Target, a NIPSNAP family protein from Kushneria aurantia: MMVTCCLRYVIDPLKVADFEHYAKLWIPLVEKFGGQHHGYFLPHEGANNIAVAMFSFPSLAEYEAYRAKASTDPECQAAMEHYEKTQCYFSYERSFMRPVFD

Starting design, an 87-residue minibinder: SAELERRIERGRRIVGLLRRFMRQNRLSGKERRDVERLIRMYEEAARTRSMDDARAFFRALFAVVGNSASLDRFLDARSPEVPALAH

Predicted starting complex, target first:
């Protein structure tokens, strides 16, 4: 029951640097609370406004425990303040997926 | 400021969803108290037009959503703009 959270963002293409900073904040924060981060993937060729992030937890229950711990963590709060200040993405879609690793 | 106005407008939309969540779901006592507190915090921010009050609302929103799987799922299904879900 490992679960992978896949986040597909519609980013502001004029604020890619702000979004990259958002990504750099969140990668270690997810890992701080027991997640395995697989990275953020930003536009290179093709659409200029789509980014993807993926990270895994051993279960949905552990993802929910991460969310609860993050909710009072000052670093996570600051990461969300960075988003509120910059508005670096317009929207996102969150999917919880069953990973296949080899 | 333009930043304050954006936060107030986003907060208004989110409070609309919070009120809908309360109408459409059976809430635990804790969930009801947390959501009612969020609504009061937004109303204070909208009244004072203080950046500190607006920040407090969004910080509290982040905390409440992180501790309520039912609210998390309700918002996720209905608004791709709630920042508390994008991590």

The site combined two helical stretches of the target, Y63 to T72 and C76 to K85, with an aromatic patch including Y9, Y22, W26 and Y92. The binder's first helix faced the acidic E81 and E84, its third lay along the helical stretches, its fourth met R67 and R94, and its C-terminal tail reached the aromatics. All structures and binding effects described here were computed, and none was measured.

## Step 1: R7Y

R7Y, in the first helix, weakened predicted binding. The arginine had formed a salt bridge with target E81 and rested against E84, and tyrosine kept only the latter contact. Binder R55 also lost its bridge to E81, although R59 gained one. This acidic surface probably favored a positive charge at position 7.

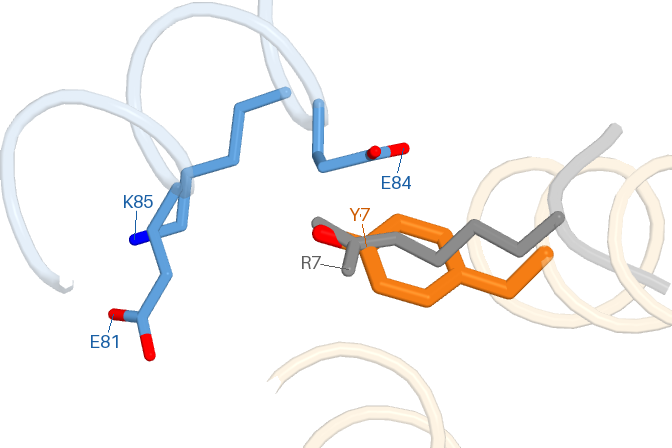
R7Y near target E81, E84 and K85, with the old side chain gray, the new one orange and target residues blue. Dashes in these pictures mark polar contacts in a single prediction; some don't hold up in repeat predictions, and the text doesn't count them.

## Step 2: P80D

With P80D, in the fourth helix, the design came out ahead in the prediction and became the current lead. Both residues only grazed target S91, so direct contacts did not explain the gain. Removing proline may have let the tail settle differently: binder P83 moved from target Y83 onto F90 and S91, while binder R10 picked up Y83.

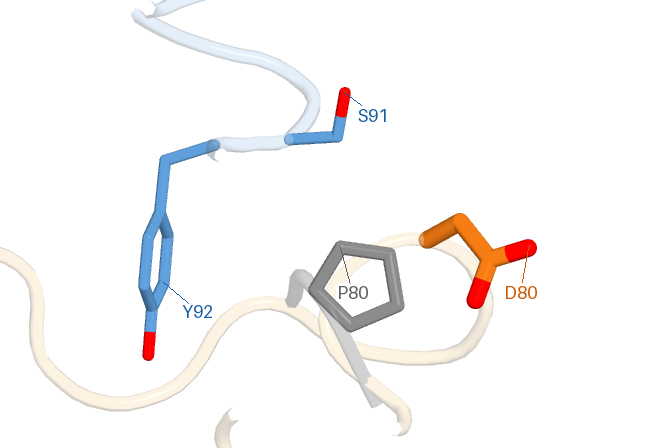
P80D beside target S91 and Y92.

## Step 3: A86P and H87Q

Changing the tail with A86P and H87Q left predicted binding about the same, and neither was kept. Proline retained alanine's packing on target Y9, Y89 and Y92 and added L7, but lost a backbone hydrogen bond to Y22. Glutamine stayed against W26, gave up histidine's contacts with R67, and hydrogen-bonded to Y9, Y22 and Y40. Gains and losses apparently balanced.

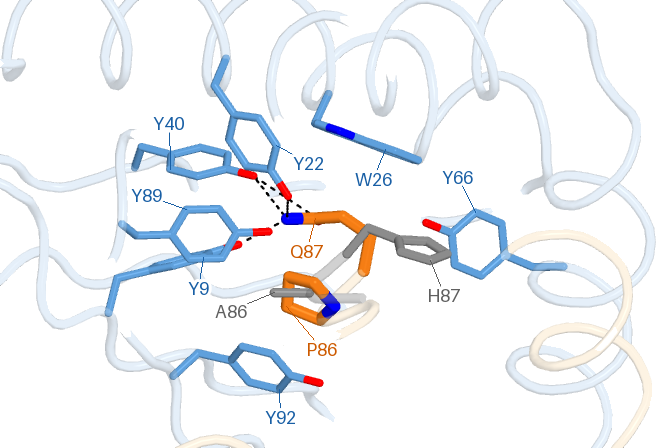
A86P and H87Q among target Y9, Y22, W26, Y40, Y66, Y89 and Y92.

## Step 4: L85F

L85F made the design more likely to bind, by the model, and was carried forward. The leucine in the tail had offered only a backbone hydrogen bond to target Y92. Phenylalanine kept it, added another to R67 and lay against M80, while binder F62 now reached target W26. The longer side chain may have seated the tail better, even though binder A86 and H87 shed some contacts.

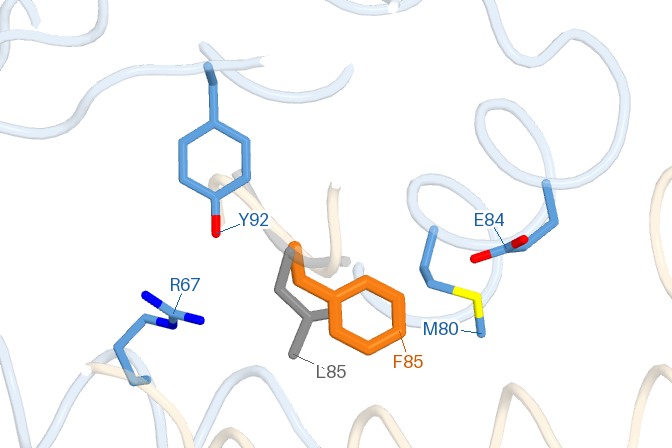
L85F with target R67, M80, E84 and Y92.

## Step 5: F62M

Predicted binding was reduced by F62M, in the third helix. The ring had sat against target W26, A70, S71, C76, Q77 and M80. Methionine no longer reached W26 or A70, and binder F85 slipped off M80. A slim, flexible side chain presumably filled this largely nonpolar space less well than a broad ring.

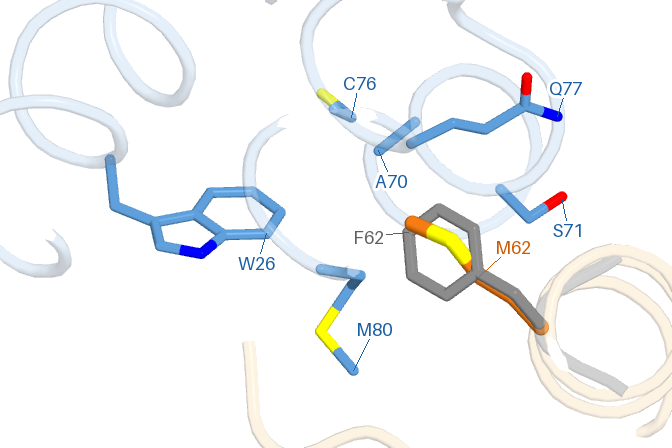
F62M amid target W26, A70, S71, C76, Q77 and M80.

## Step 6: E3L

E3L, near the start of the first helix, was expected to hurt. The glutamate had been close to the like charge of target E81, and leucine instead leaned on K85. However, binder R7 lost its hold on E81 and E84, and R55 came off E81, with R59 bridging to it instead. Disturbing these arginines may have cost more than relieving the repulsion gained.

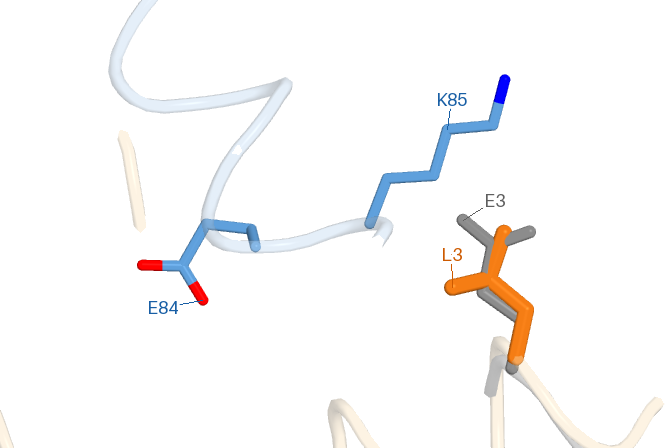
E3L near target E84 and K85.

## Step 7: R10F and D80T

Together, R10F and D80T put the design far behind the current lead in the prediction. In the first helix, phenylalanine preserved the arginine's packing on target Y83 and Q87 but lost E84, salt bridge included. Threonine settled against target S91 and E93, where aspartate had made little contact. The broken bridge was a plausible cause, but neither change was tested alone.

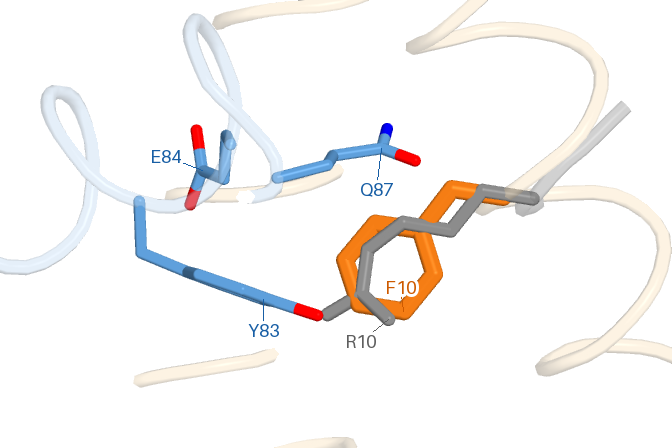
R10F with target Y83, E84 and Q87.

## Step 8: E44R

E44R made no real difference to predicted binding and was dropped. Neither residue had a lasting contact with the target from this position in the second helix, which probably explains why even a charge reversal mattered so little.

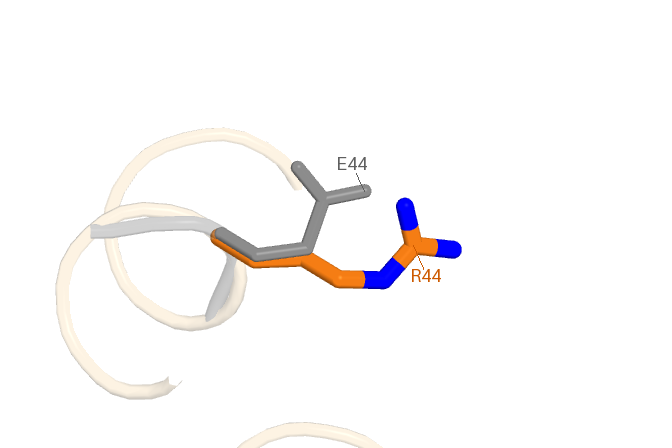
E44R, with no target residue near enough to be drawn.

## Step 9: F85R

After F85R the design was about as likely to bind, by the model, so phenylalanine stayed. Arginine lost the packing on target M80 but kept the backbone hydrogen bonds to R67 and Y92. It also hydrogen-bonded to S71 and the backbone of R67, despite approaching that residue's positive charge. Polar contacts seemed able to stand in for the ring.

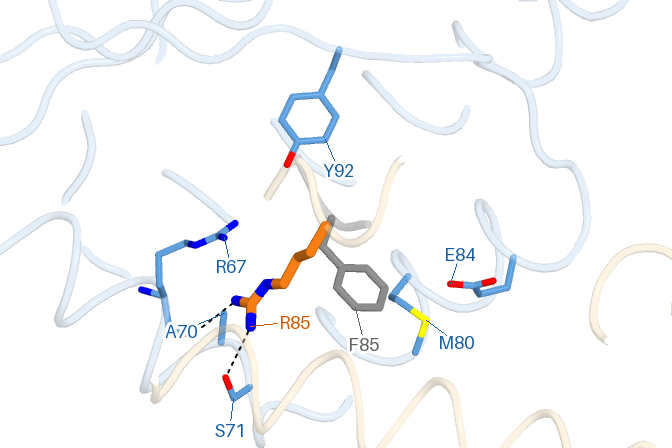
F85R among target R67, A70, S71, M80, E84 and Y92.

## Step 10: H87T

Predicted binding was essentially unchanged by H87T, which was not kept. In the current lead, the terminal histidine nestled against target L7, Y22, W26 and F55 and hydrogen-bonded to Y40 and Y66. Of that packing, the smaller threonine retained only W26, while forming hydrogen bonds with Y66 and R67. New backbone bonds from binder A86 to target Y9 and Y22 may have compensated.

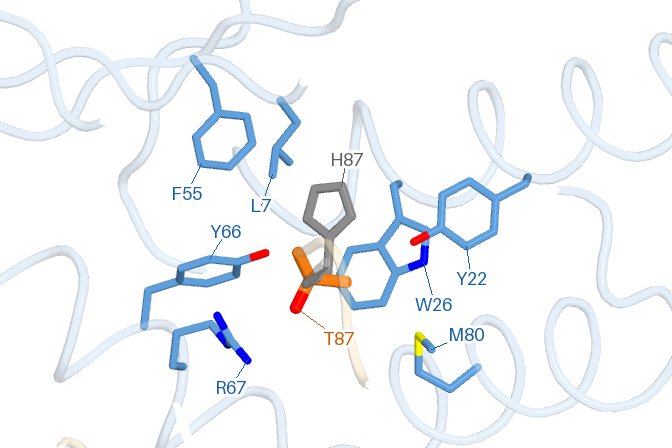
H87T with target L7, Y22, W26, F55, Y66, R67 and M80.

## Step 11: F58D

F58D, in the third helix, gave weaker predicted binding. Phenylalanine had rested on target E84, whereas aspartate put a negative charge beside it. Binder R7, R55 and R59 also lost their packing on target E84, E81 and Q77, respectively. Repulsion and the loss of bulk probably both loosened this edge of the interface.

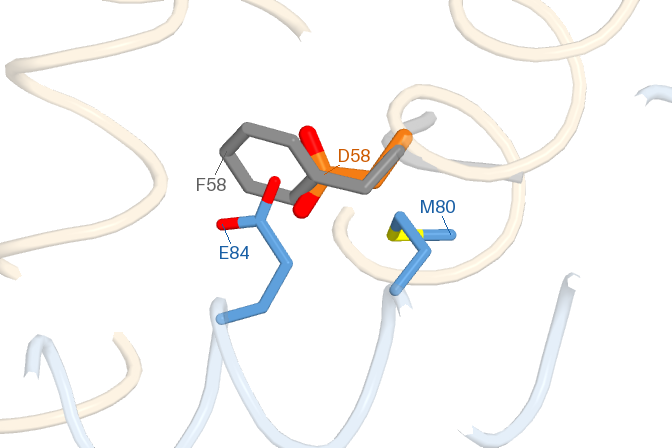
F58D near target M80 and E84.

## Step 12: R10I and F85W

Combining R10I with F85W made the design much less likely to bind, by the model. Isoleucine lost the arginine's salt bridge to target E84 and its packing on Y83, and only brushed Q87; binder R7 took up a bridge to E84. Tryptophan still lay on M80, but without the backbone hydrogen bonds to R67 and Y92. Either change could have been responsible, although the shared loss of R10 here and in step 7 cast suspicion on that position.

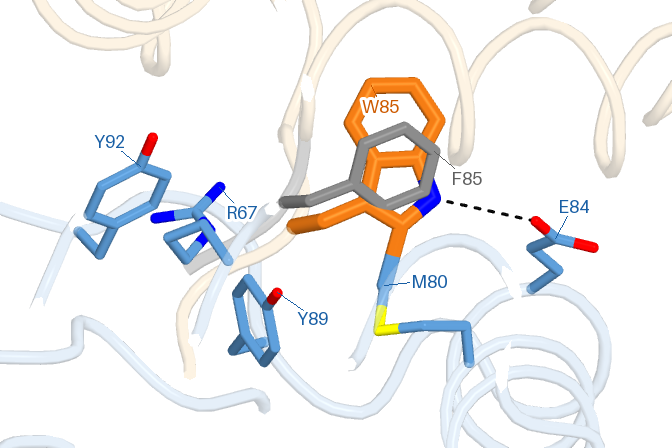
F85W with target R67, M80, E84, Y89 and Y92.

## Step 13: H87Q

On its own, H87Q came out level with the current lead in the prediction and was set aside. Glutamine gave up histidine's packing on target L7, Y22 and F55 but remained against W26, hydrogen-bonding to Y22 and, through its backbone, to Y63 and Y66. The tyrosine-lined pocket seemed to accommodate several polar arrangements equally well.

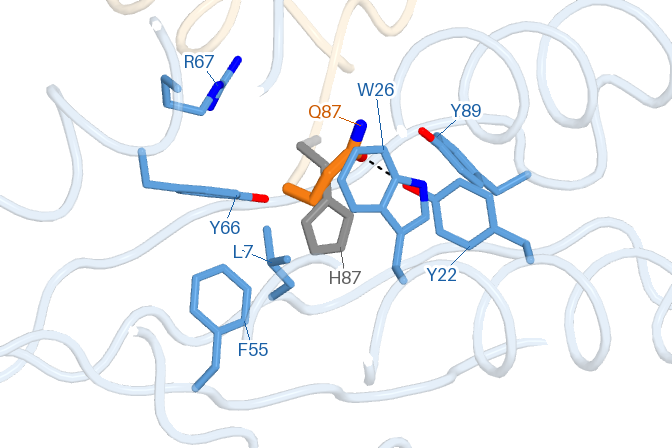
H87Q among target L7, Y22, W26, F55, Y66, R67 and Y89.

## Step 14: N67Q and D76V

N67Q and D76V together improved predicted binding, and both entered the current lead. In the third helix, glutamine kept asparagine's packing on target A68 and its hydrogen bond to S71. In the fourth, valine gave up a salt bridge with target R94 but still lay against it and Y92, perhaps suiting their nonpolar parts. Binder A63 and A86 gained backbone hydrogen bonds to target S71 and Y89, respectively. The fit may have tightened, but the credit could not be assigned to either change.

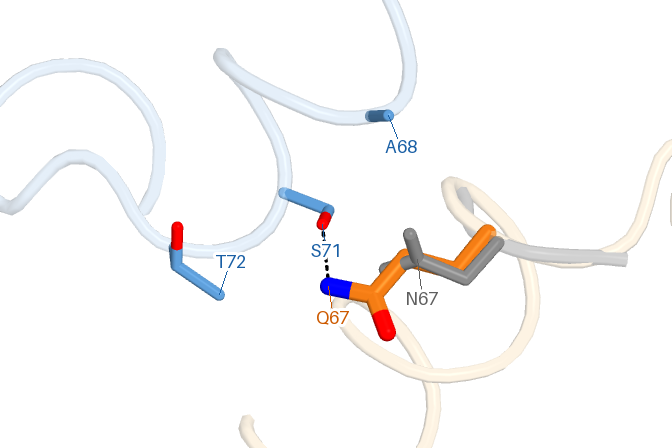
N67Q beside target A68, S71 and T72.

## Step 15: A69S

A69S, in the fourth helix, was expected neither to help nor to hurt, and alanine was retained. Both side chains only skimmed target E64, so the added hydroxyl apparently found little to do. Binder Q67 gained a hydrogen bond to the backbone of target A68, without evident benefit.

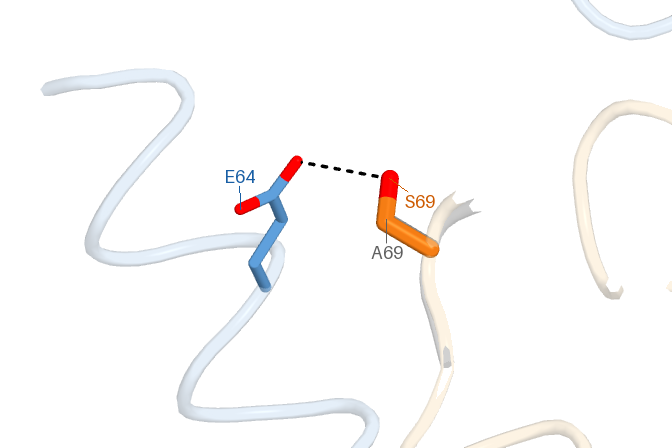
A69S next to target E64.

## Step 16: R6H

With R6H, in the first helix, predicted binding held steady, and the change was not adopted. Arginine had hydrogen-bonded to the backbone of target E84 and K85 and rested on Q87. Histidine stayed on Q87 and hydrogen-bonded to it instead, seemingly an even exchange.

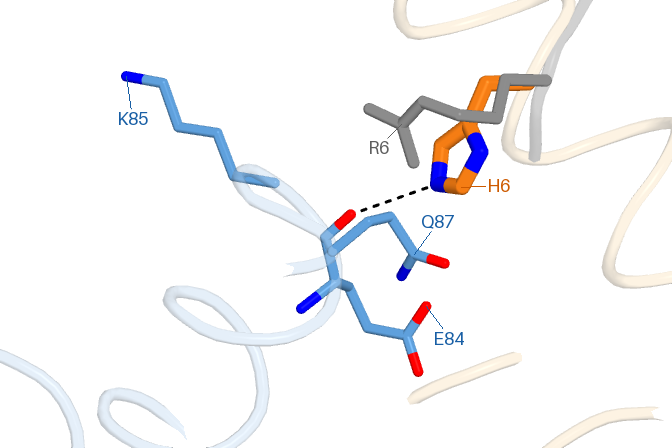
R6H near target E84, K85 and Q87.

## The final design and the target's preferences

The best design was the one from step 14, carrying N67Q, D76V, P80D and L85F. Its predicted binding was far stronger than the starting design's, and its interface was modelled with confidence.

Final sequence: SAELERRIERGRRIVGLLRRFMRQNRLSGKERRDVERLIRMYEEAARTRSMDDARAFFRALFAVVGQSASLDRFLVARSDEVPAFAH

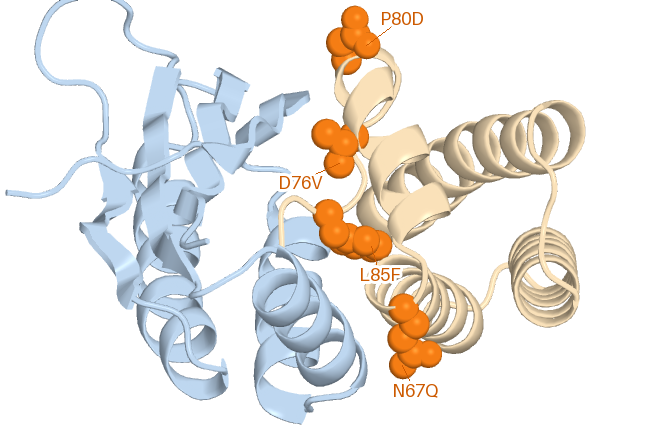
The final complex, with the target pale blue, the binder pale orange and side chains that differ from the start as orange spheres.

Against target E81 and E84, the predictions favored positive charge, supplied by binder R7 and probably R10, although R10 was never changed alone. They also favored phenylalanine at binder position 58, against E84, and at 62, in the space between target W26 and M80. In the tail, position 85 did better with phenylalanine than with leucine, and arginine served about equally well.

Aspartate was preferred to proline at binder position 80, and Q67 and V76 were favored as a pair. Binder D72 bridged target R67 and R94 in the final model but went untested. Position 87 accepted histidine, glutamine or threonine in the aromatic pocket, and the changes at 6, 44 and 69 made little difference.

The predictions argued against replacing R7 or R10 with uncharged, hydrophobic residues, placing an acid at position 58 beside target E84, or exchanging the ring at 62 for a slimmer chain. They also favored keeping binder E3 over leucine, suggesting that an apparent charge clash should be judged together with the salt bridges around it.